# Two Helices on a Lectin Surface: A Binder Design Walkthrough

Our target today is the Ricin B lectin domain-containing protein from the fungus Suillus, possibly one domain of it. Lectin domains of this family are best known for binding sugars.

Target sequence: MRTGTYKLANVARPGQYVSLVDGNIVGHSEEPGIMIEWFAMFHEGELATFQAVSNGEILEEYIYFDSKTQSLTCSKNPWLFWISESPRSPKFFSIDIECTDLTWTLTSWDENSPIEAQSNIGSTQQLWMFERNDLMNNSI

Our binder is a minibinder, a small helical protein of 87 residues.

Starting design: MKTVKEGVEYLKENSDKYTVGEIGSLLITFIMLAPEDQEEFFKKLFRHYKNLLKAYREVKKEKGFVSPEKQRELLMKALDKAEKELN

The two are predicted to dock like this:
Amino acid sequence: MRTGTYKLANVARPGQYVSLVDGNIVGHSEEPGIMIEWFAMFHEGELATFQAVSNGEILEEYIYFDSKTQSLTCSKNPWLFWISESPRSPKFFSIDIECTDLTWTLTSWDENSPIEAQSNIGSTQQLWMFERNDLMNNSI
Amino acid sequence: MKTVKEGVEYLKENSDKYTVGEIGSLLITFIMLAPEDQEEFFKKLFRHYKNLLKAYREVKKEKGFVSPEKQRELLMKALDKAEKELN
């Protein structure tokens, strides 16, 4: 997968995206003023960092995994997540905390539901679609 | 931190302070701080880090967990290999 800006849609609820709201990593629908774009930088094809994007500007805000609380947080420090293709579809990916059994999990369908690191059970709540946002694309 | 070799030395001396995942965060920070002429060495470091993660996953799959002693063994093996490749 290529470095670039993405929206990360949940497979169980495709209208819910990974979002940064009031400093929290949550699921949220696409609405004006809601941050759902992430600059994903890939290393060795399967390792990625995620930086928040606001109005086309890449911010110094990363999705981070706090090992002490085992929670997804926002930080100035990056975290390298492992991106795994699901056996269910080449379009579905888990975003794993390496050296654990934990993976990004959408916890409910409500707006601002926490995205948590939970044991990977193969649930569609733990699968994501990477929707590329090509800022240089003038067609649509 | 001035060189990738210095970064590897730091990690070997301080690996007990970090999880393997936190080491990934440090590698990104090292790239941000390092001189431009170190880029090829960082590619090698990321390859060794990826191989470490694969080794960790295989042990976890087989045993259900990875003991702290095994995690450190795998990490030190990866750092030693990286150090040899940088020389």
């Amino acid at each position: 997968m290529r470095t670039g800006t993405y929206k990360l849609a949940n497979v169980a609820r495709p209208g819910q995206y990974v979002s940064l709201v009031d400093g929290n990593i949550v699921g949220h629908s696409e609405e004006p003023g809601i941050m759902i774009e992430w600059f994903a930088m890939f290393h060795e094809g399967e390792l990625a960092t995620f930086q928040a994007v606001s109005n086309g500007e890449i911010l110094e805000e990363y999705i981070y995994f706090d090992s002490k609380t085992q929670s997804l947080t926002c930080s100035k420090n990056p975290w390298l997540f492992w991106i795994s293709e699901s056996p269910r579809s080449p379009k579905f990916f888990s975003i794993d905390i390496e050296c654990t059994d934990l993976t990004w999990t959408l916890t409910s369908w409500d707006e601002n539901s926490p995205i948590e690191a939970q044991s990977n059970i193969g649930s569609t709540q733990q699968l994501w679609m990477f929707e590329r946002n090509d800022l240089m694309n003038n067609s649509i | 931190m001035k060189t990738v070799k210095e970064g590897v030395e730091y990690l070997k001396e301080n690996s007990d302070k970090y999880t393997v995942g936190e080491i990934g965060s440090l590698l990104i920070t090292f790239i941000m701080l390092a001189p431009e002429d170190q880029e090829e060495f960082f590619k090698k470091l990321f390859r060794h880090y990826k191989n470490l993660l694969k080794a960790y996953r295989e042990v976890k799959k087989e045993k259900g967990f990875v003991s702290p002693e095994k995690q450190r063994e795998l990490l030190m093996k990866a750092l030693d290999k990286a150090e040899k490749e940088l020389n």

Everything here is computed: a model supplies both the structures and the verdicts on binding, and nothing has been measured.

How does the starting design sit? Helices 2 and 3 do the work. From helix 2, V20 rests on target C99, E22 hydrogen-bonds to target S67 and lies against W79, S25 hydrogen-bonds to the backbone of P78, and I28 covers H43, T49, P78 and L80. From helix 3, F46, Y49 and L53 cover a greasy stretch that includes L47 and L80, while K50, K54 and R57 lie against W82. Y56 reaches C99, and K60 lies by D101. Notice the target's acids near helix 3: E44, E46 and E98.

Each round changes the current lead, and a changed design takes over only if it is predicted to bind better. Try guessing each outcome before you hear it.

## Round 1: R47→D

R47 is on helix 3, at the fringe of the contact, only brushing target E44. The replacement swaps a positive side chain for a negative one.

R47→D likely leaves complex formation unaffected, by the model's estimate, so the starting design stays the current lead. D47 now sits near E44, like charge beside like charge. Neighboring K50 trades its contacts with E46 and the E44 backbone for a salt bridge to E44. Perhaps that compensates, or perhaps so light a contact simply matters little.

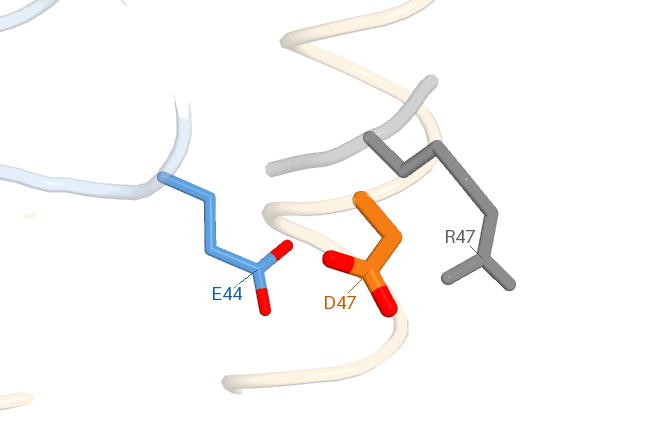
Close-up of R47→D beside target E44, with the old side chain in gray, the new one in orange and the target in blue. In every panel, a dashed line is a polar contact in that particular model; the text counts only contacts that most of the models share.

## Round 2: E22→S + R47→L

Two replacements arrive together. E22, on helix 2, hydrogen-bonds to target S67 and lies against W79. R47 is the fringe residue we just met, here becoming greasy.

For E22→S + R47→L, predicted binding to the target is much lower, and the current lead stays. The model offers no trustworthy placement for either new side chain, so there are no contacts to interpret. Serine is shorter than glutamate and uncharged, which may cost something at S67, but the pair can't be separated here.

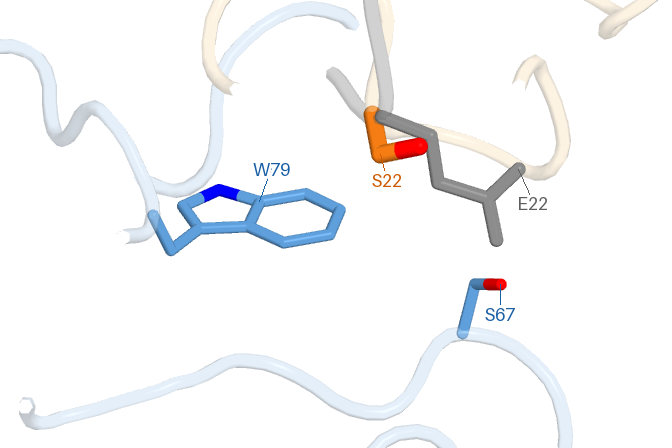
Close-up of E22→S, with target residues S67 and W79.

## Round 3: K50→I

K50 sits mid-helix 3. It hydrogen-bonds to the backbone of target E44, forms a salt bridge with E46 and lies against W82. The replacement gives all that up for a greasy, branched side chain.

The K50→I variant, modelled in complex with the target, is seemingly a stronger binder, and it becomes the current lead. I50 settles on target L47, and K54, one turn along, picks up a salt bridge with E44. A likely reading is that a greasy residue suits L47, while a neighboring lysine still answers the acid.

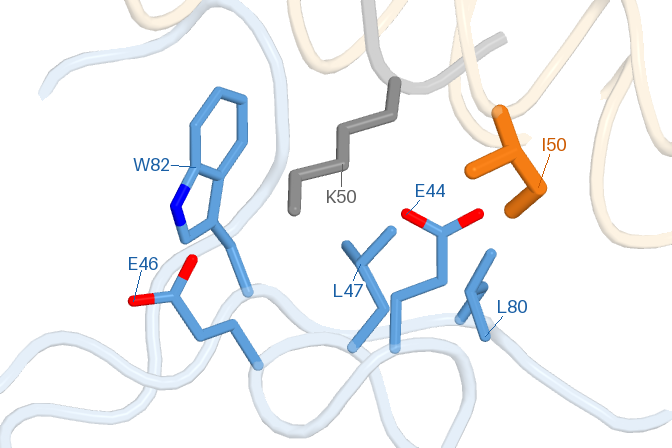
Close-up of K50→I, with target residues E44, E46, L47, L80 and W82.

## Round 4: S25→G + M32→Q + K54→N

Three replacements now. S25, on helix 2, hydrogen-bonds to the backbone of target P78. M32, further along that helix, only grazes Y62. K54, on helix 3, holds its new salt bridge with E44.

It seems that S25→G + M32→Q + K54→N, placed in the current lead, is unfavorable to predicted binding, so the lead stands. G25 has no side chain to hydrogen-bond with and merely grazes P78. Q32 touches as lightly as M32 did. N54, lacking lysine's charge, makes no steady contact. Two polar links vanish, a plausible cause, though the trio can't be untangled.

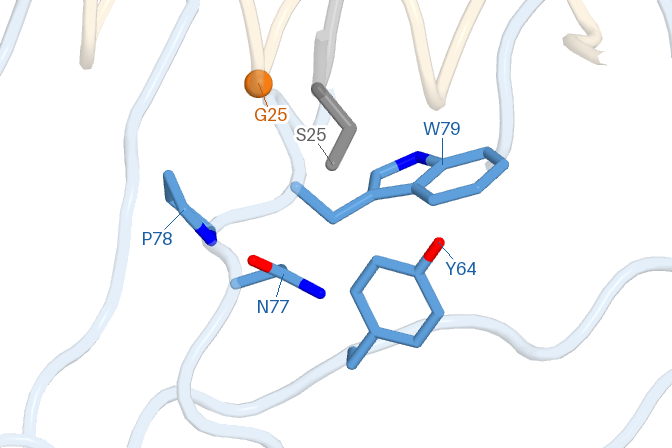
Close-up of S25→G, with target residues Y64, N77, P78 and W79.

## Round 5: F46→L + I50→E

Both positions are on helix 3. F46 lies against target H43 and L80, and I50 against L47. One replacement trims an aromatic ring to a smaller greasy side chain; the other puts a negative charge near E44.

F46→L + I50→E likely favors complex formation, the model suggests, and the pair becomes the current lead. L46 keeps H43 but releases L80. E50 lies along E44 and L47 despite the like charge, and K54 loses its salt bridge with E44. Those contacts don't explain a gain. Perhaps the smaller residue at 46 helps, but nothing here isolates it.

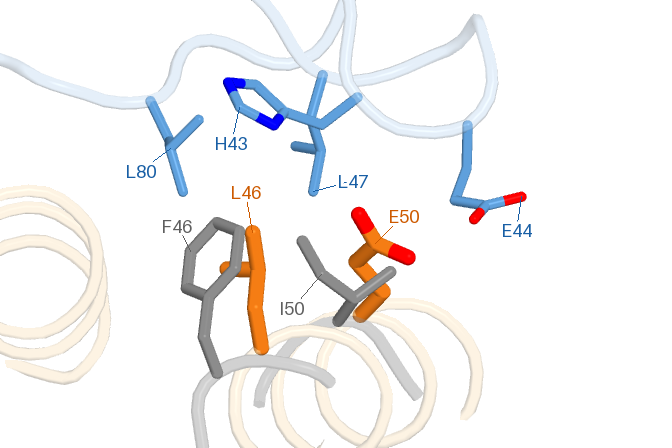
Close-up of F46→L + I50→E, with target residues H43, E44, L47 and L80.

## Round 6: E50→D

E50 now lies against target E44 and L47. The replacement keeps the negative charge but shortens the side chain.

For E50→D, binding to the target is predicted to be lower, and the current lead stays. D50 loses its contact with L47 and ends up near another acid, E46. The shorter side chain probably keeps the unwelcome charge while giving up the greasy contact.

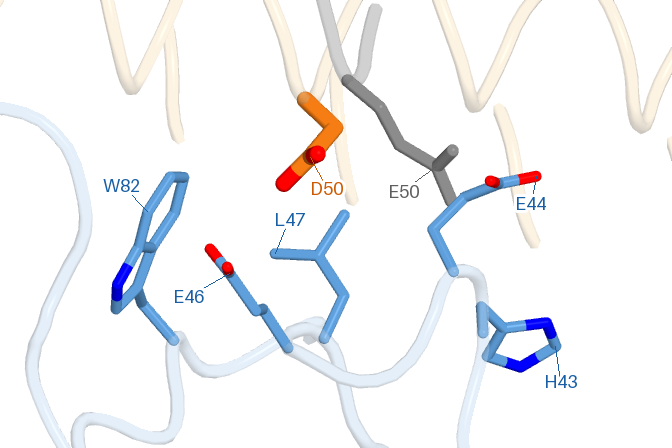
Close-up of E50→D, with target residues H43, E44, E46, L47 and W82.

## Round 7: K60→E

K60 is toward the end of helix 3, lightly touching target T100 and D101. The replacement reverses its charge.

The K60→E variant, modelled in complex with the target, is seemingly a much weaker binder, and the lead is unchanged. The model can't place E60 reliably. A negative charge near D101 would be expected to repel, which fits the direction of the result, though so large a drop from so light a contact is not fully explained.

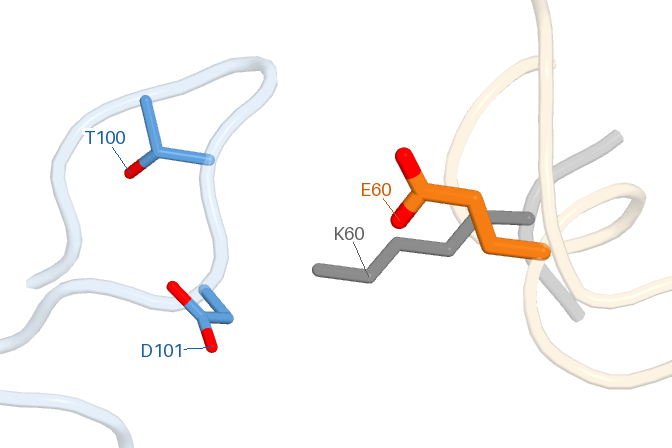
Close-up of K60→E, with target residues T100 and D101.

## Round 8: I28→L

I28, on helix 2, covers target H43, P78 and L80. Leucine is the same size and just as greasy, but branches differently.

It seems that I28→L, placed in the current lead, is favorable to predicted binding, and it is carried forward. L28 keeps P78 and L80 but leaves H43. Elsewhere, R57 gains a salt bridge with target E98, while L53 and K54 move off W82. The new charge pairing may be what pays, since L28 itself touches less than before.

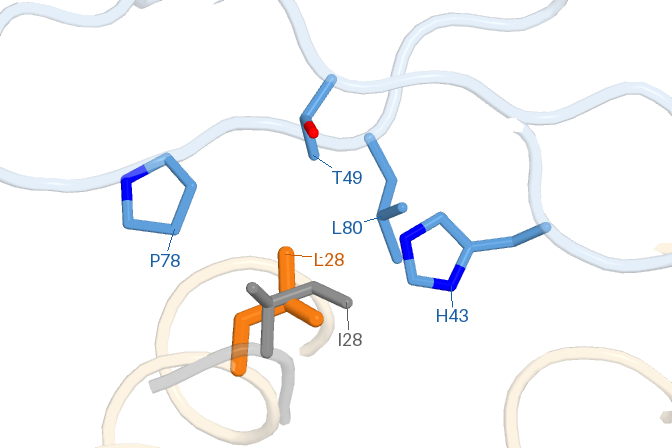
Close-up of I28→L, with target residues H43, T49, P78 and L80.

## Round 9: T19→I + K60→R

T19 is in the loop before helix 2, grazing target S67 and W79. K60, on helix 3, grazes T100. One replacement turns a polar residue greasy; the other keeps the positive charge.

T19→I + K60→R likely disfavors complex formation, and by a wide margin in the model, so the lead stays. Neither new side chain gets a dependable placement, so the contacts can't tell us which replacement matters.

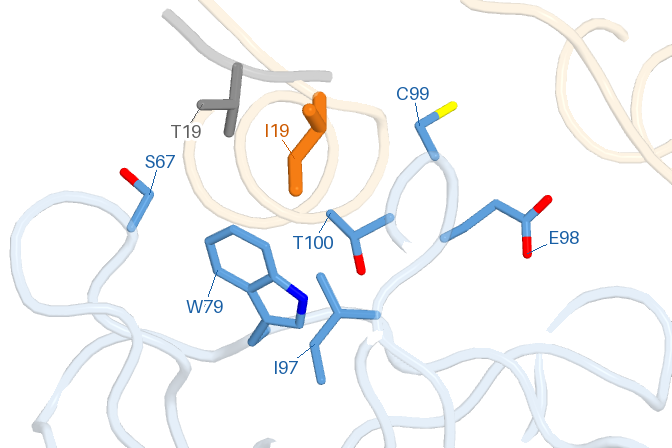
Close-up of T19→I, with target residues S67, W79, I97, E98, C99 and T100.

## Round 10: L28→I + M32→Q

L28 returns to isoleucine, and M32 becomes polar. Both are on helix 2: L28 lies against target P78 and L80, M32 against P78.

For L28→I + M32→Q, binding to the target is predicted to be lower, and the lead holds. I28 regains H43, and Q32 hydrogen-bonds to Y62 but leaves P78. The design touches more yet scores no better for it; perhaps M32's greasy contact with P78 is missed. Isoleucine at 28 again trails leucine, though this time with company.

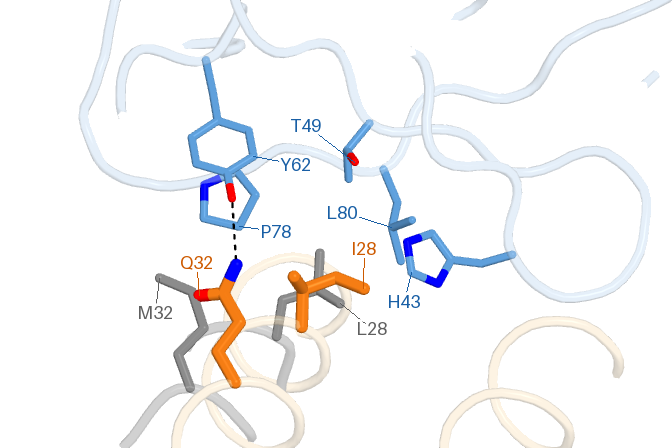
Close-up of L28→I + M32→Q, with target residues H43, T49, Y62, P78 and L80.

## Round 11: T19→I

Here is the loop replacement alone, with T19 still grazing target S67 and W79.

The T19→I variant, modelled in complex with the target, is seemingly a much weaker binder, and the lead stays. I19 has no reliable placement. This replacement is damaging without any help from position 60. Losing a polar side chain near S67 may contribute, but that is a tentative reading.

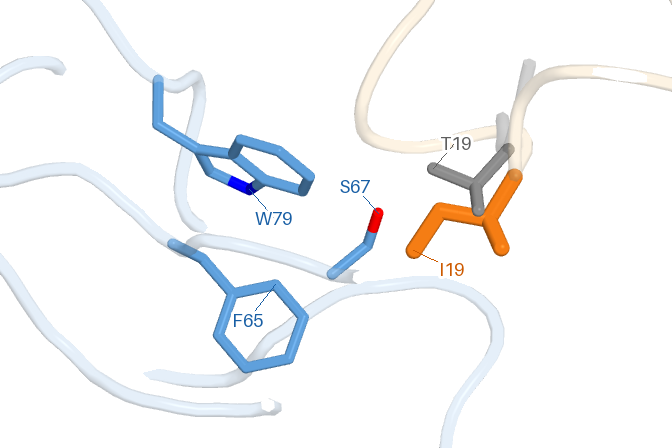
Close-up of T19→I, with target residues F65, S67 and W79.

## Round 12: D16→K

D16 is on helix 1 and has no steady contact with the target. The replacement turns its negative charge positive.

It seems that D16→K, placed in the current lead, is strongly unfavorable to predicted binding, so it is not kept. K16 doesn't touch the target either. At a distance, R57 loses its contact and salt bridge with E98. That loss fits a weaker complex, but the contacts don't show how position 16 would cause it.

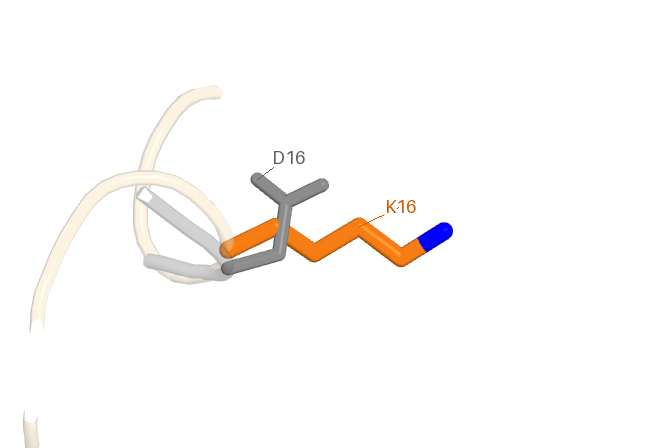
Close-up of D16→K, where no target residue is close enough to be drawn.

## Round 13: S25→Q

S25 still hydrogen-bonds to the backbone of target P78. Glutamine is also polar, but longer.

S25→Q likely disfavors complex formation, with a large predicted drop, and the lead stays. Q25 leaves P78 and lies against Y64 and W79 instead. The spot probably suits a small polar residue, and the extra bulk seems to cost more than its new contacts return.

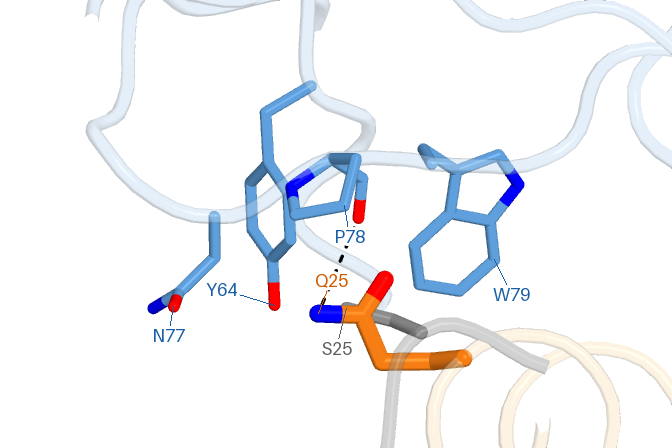
Close-up of S25→Q, with target residues Y64, N77, P78 and W79.

## Round 14: T29→V + F41→K + E50→I

T29, on helix 2, grazes target N77 and P78. F41, on helix 3, has no steady target contact. E50 lies against E44, like charge beside like charge.

For T29→V + F41→K + E50→I, binding to the target is predicted to be higher, and the trio becomes the current lead. V29 grazes the same residues, and K41 still touches nothing. I50 lies on E44 and L47, K54 regains its salt bridge with E44, and R57 hydrogen-bonds to S84. Removing the negative charge beside E44 is a plausible contributor, but the three replacements aren't separated.

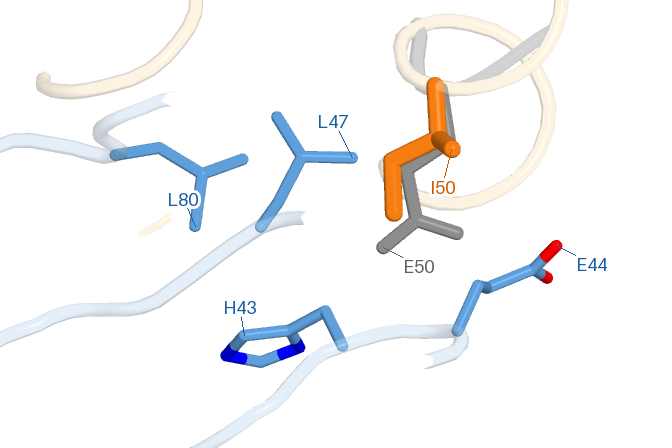
Close-up of E50→I, with target residues H43, E44, L47 and L80.

## Round 15: E22→S

E22 returns by itself, still hydrogen-bonded to target S67 and lying against W79.

The E22→S variant, modelled in complex with the target, is seemingly a weaker binder, and the lead stays. S22 keeps W79 but loses the hydrogen bond to S67, probably because it is too short.

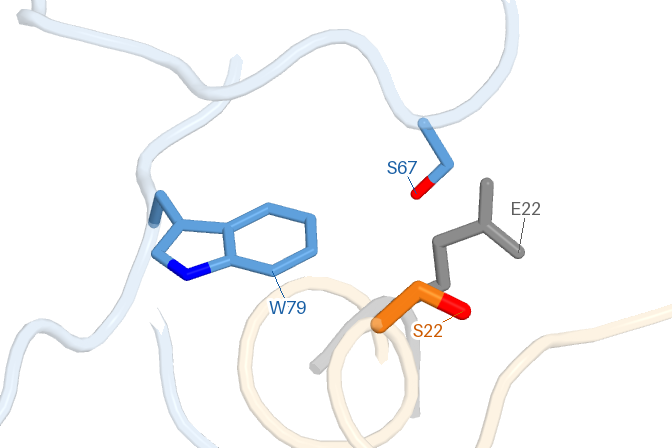
Close-up of E22→S, with target residues S67 and W79.

## Round 16: Y49→M

Y49, on helix 3, lies against target L80. Methionine is greasy too, but it is flexible and has no ring.

It seems that Y49→M, placed in the current lead, is unfavorable to predicted binding, and it is dropped. M49 makes no steady contact with the target, and R57 no longer lies against E98. The broad aromatic ring probably covers L80 better.

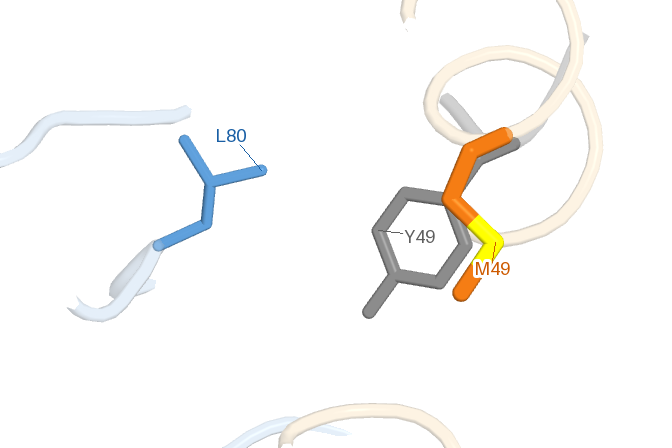
Close-up of Y49→M, with target residue L80.

## Where we end up

The lead from round 14 is the overall best, predicted to bind far better than the starting design. It carries I28→L, T29→V, F41→K, F46→L and K50→I.

Final design: MKTVKEGVEYLKENSDKYTVGEIGSLLLVFIMLAPEDQEEKFKKLLRHYINLLKAYREVKKEKGFVSPEKQRELLMKALDKAEKELN

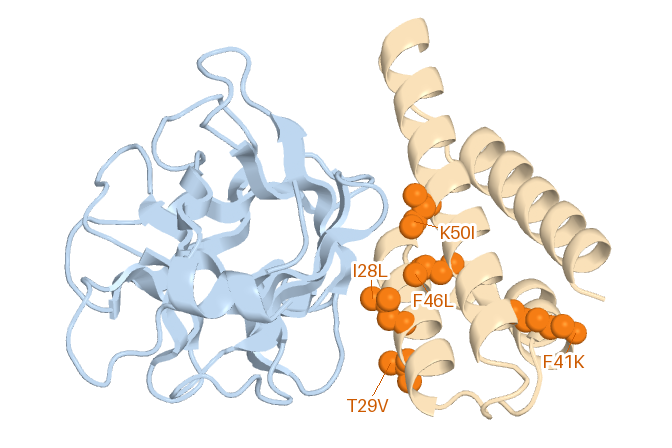
The whole final complex, with the target in pale blue, the binder in pale orange and the side chains that differ from the start as orange spheres.

## What this target wants from a binder

The predictions favor a two-helix grip. On helix 2, keep E22 for S67 and W79, and a small hydrogen-bonding serine at 25 for the P78 backbone; glutamine there fares much worse. Leucine is favored over isoleucine at 28, against P78 and L80. Leave T19 alone, even though its contact is slight.

On helix 3, the predictions favor an aromatic Y49 over L80 and a greasy residue at 50 over L47. Isoleucine there beats lysine outright; its advantage over glutamate is less certain, because other replacements came along. Around that greasy center, positive side chains suit the target's acids: K54 pairs with E44, and R57 with D96 and E98. Avoid a negative charge at 60, near D101.

Some doubts remain. The benefits of L46, V29 and K41 were never isolated, and D16 matters for reasons the contacts don't reveal. More contacts do not guarantee a better prediction, and whether any of these designs truly binds is still unknown.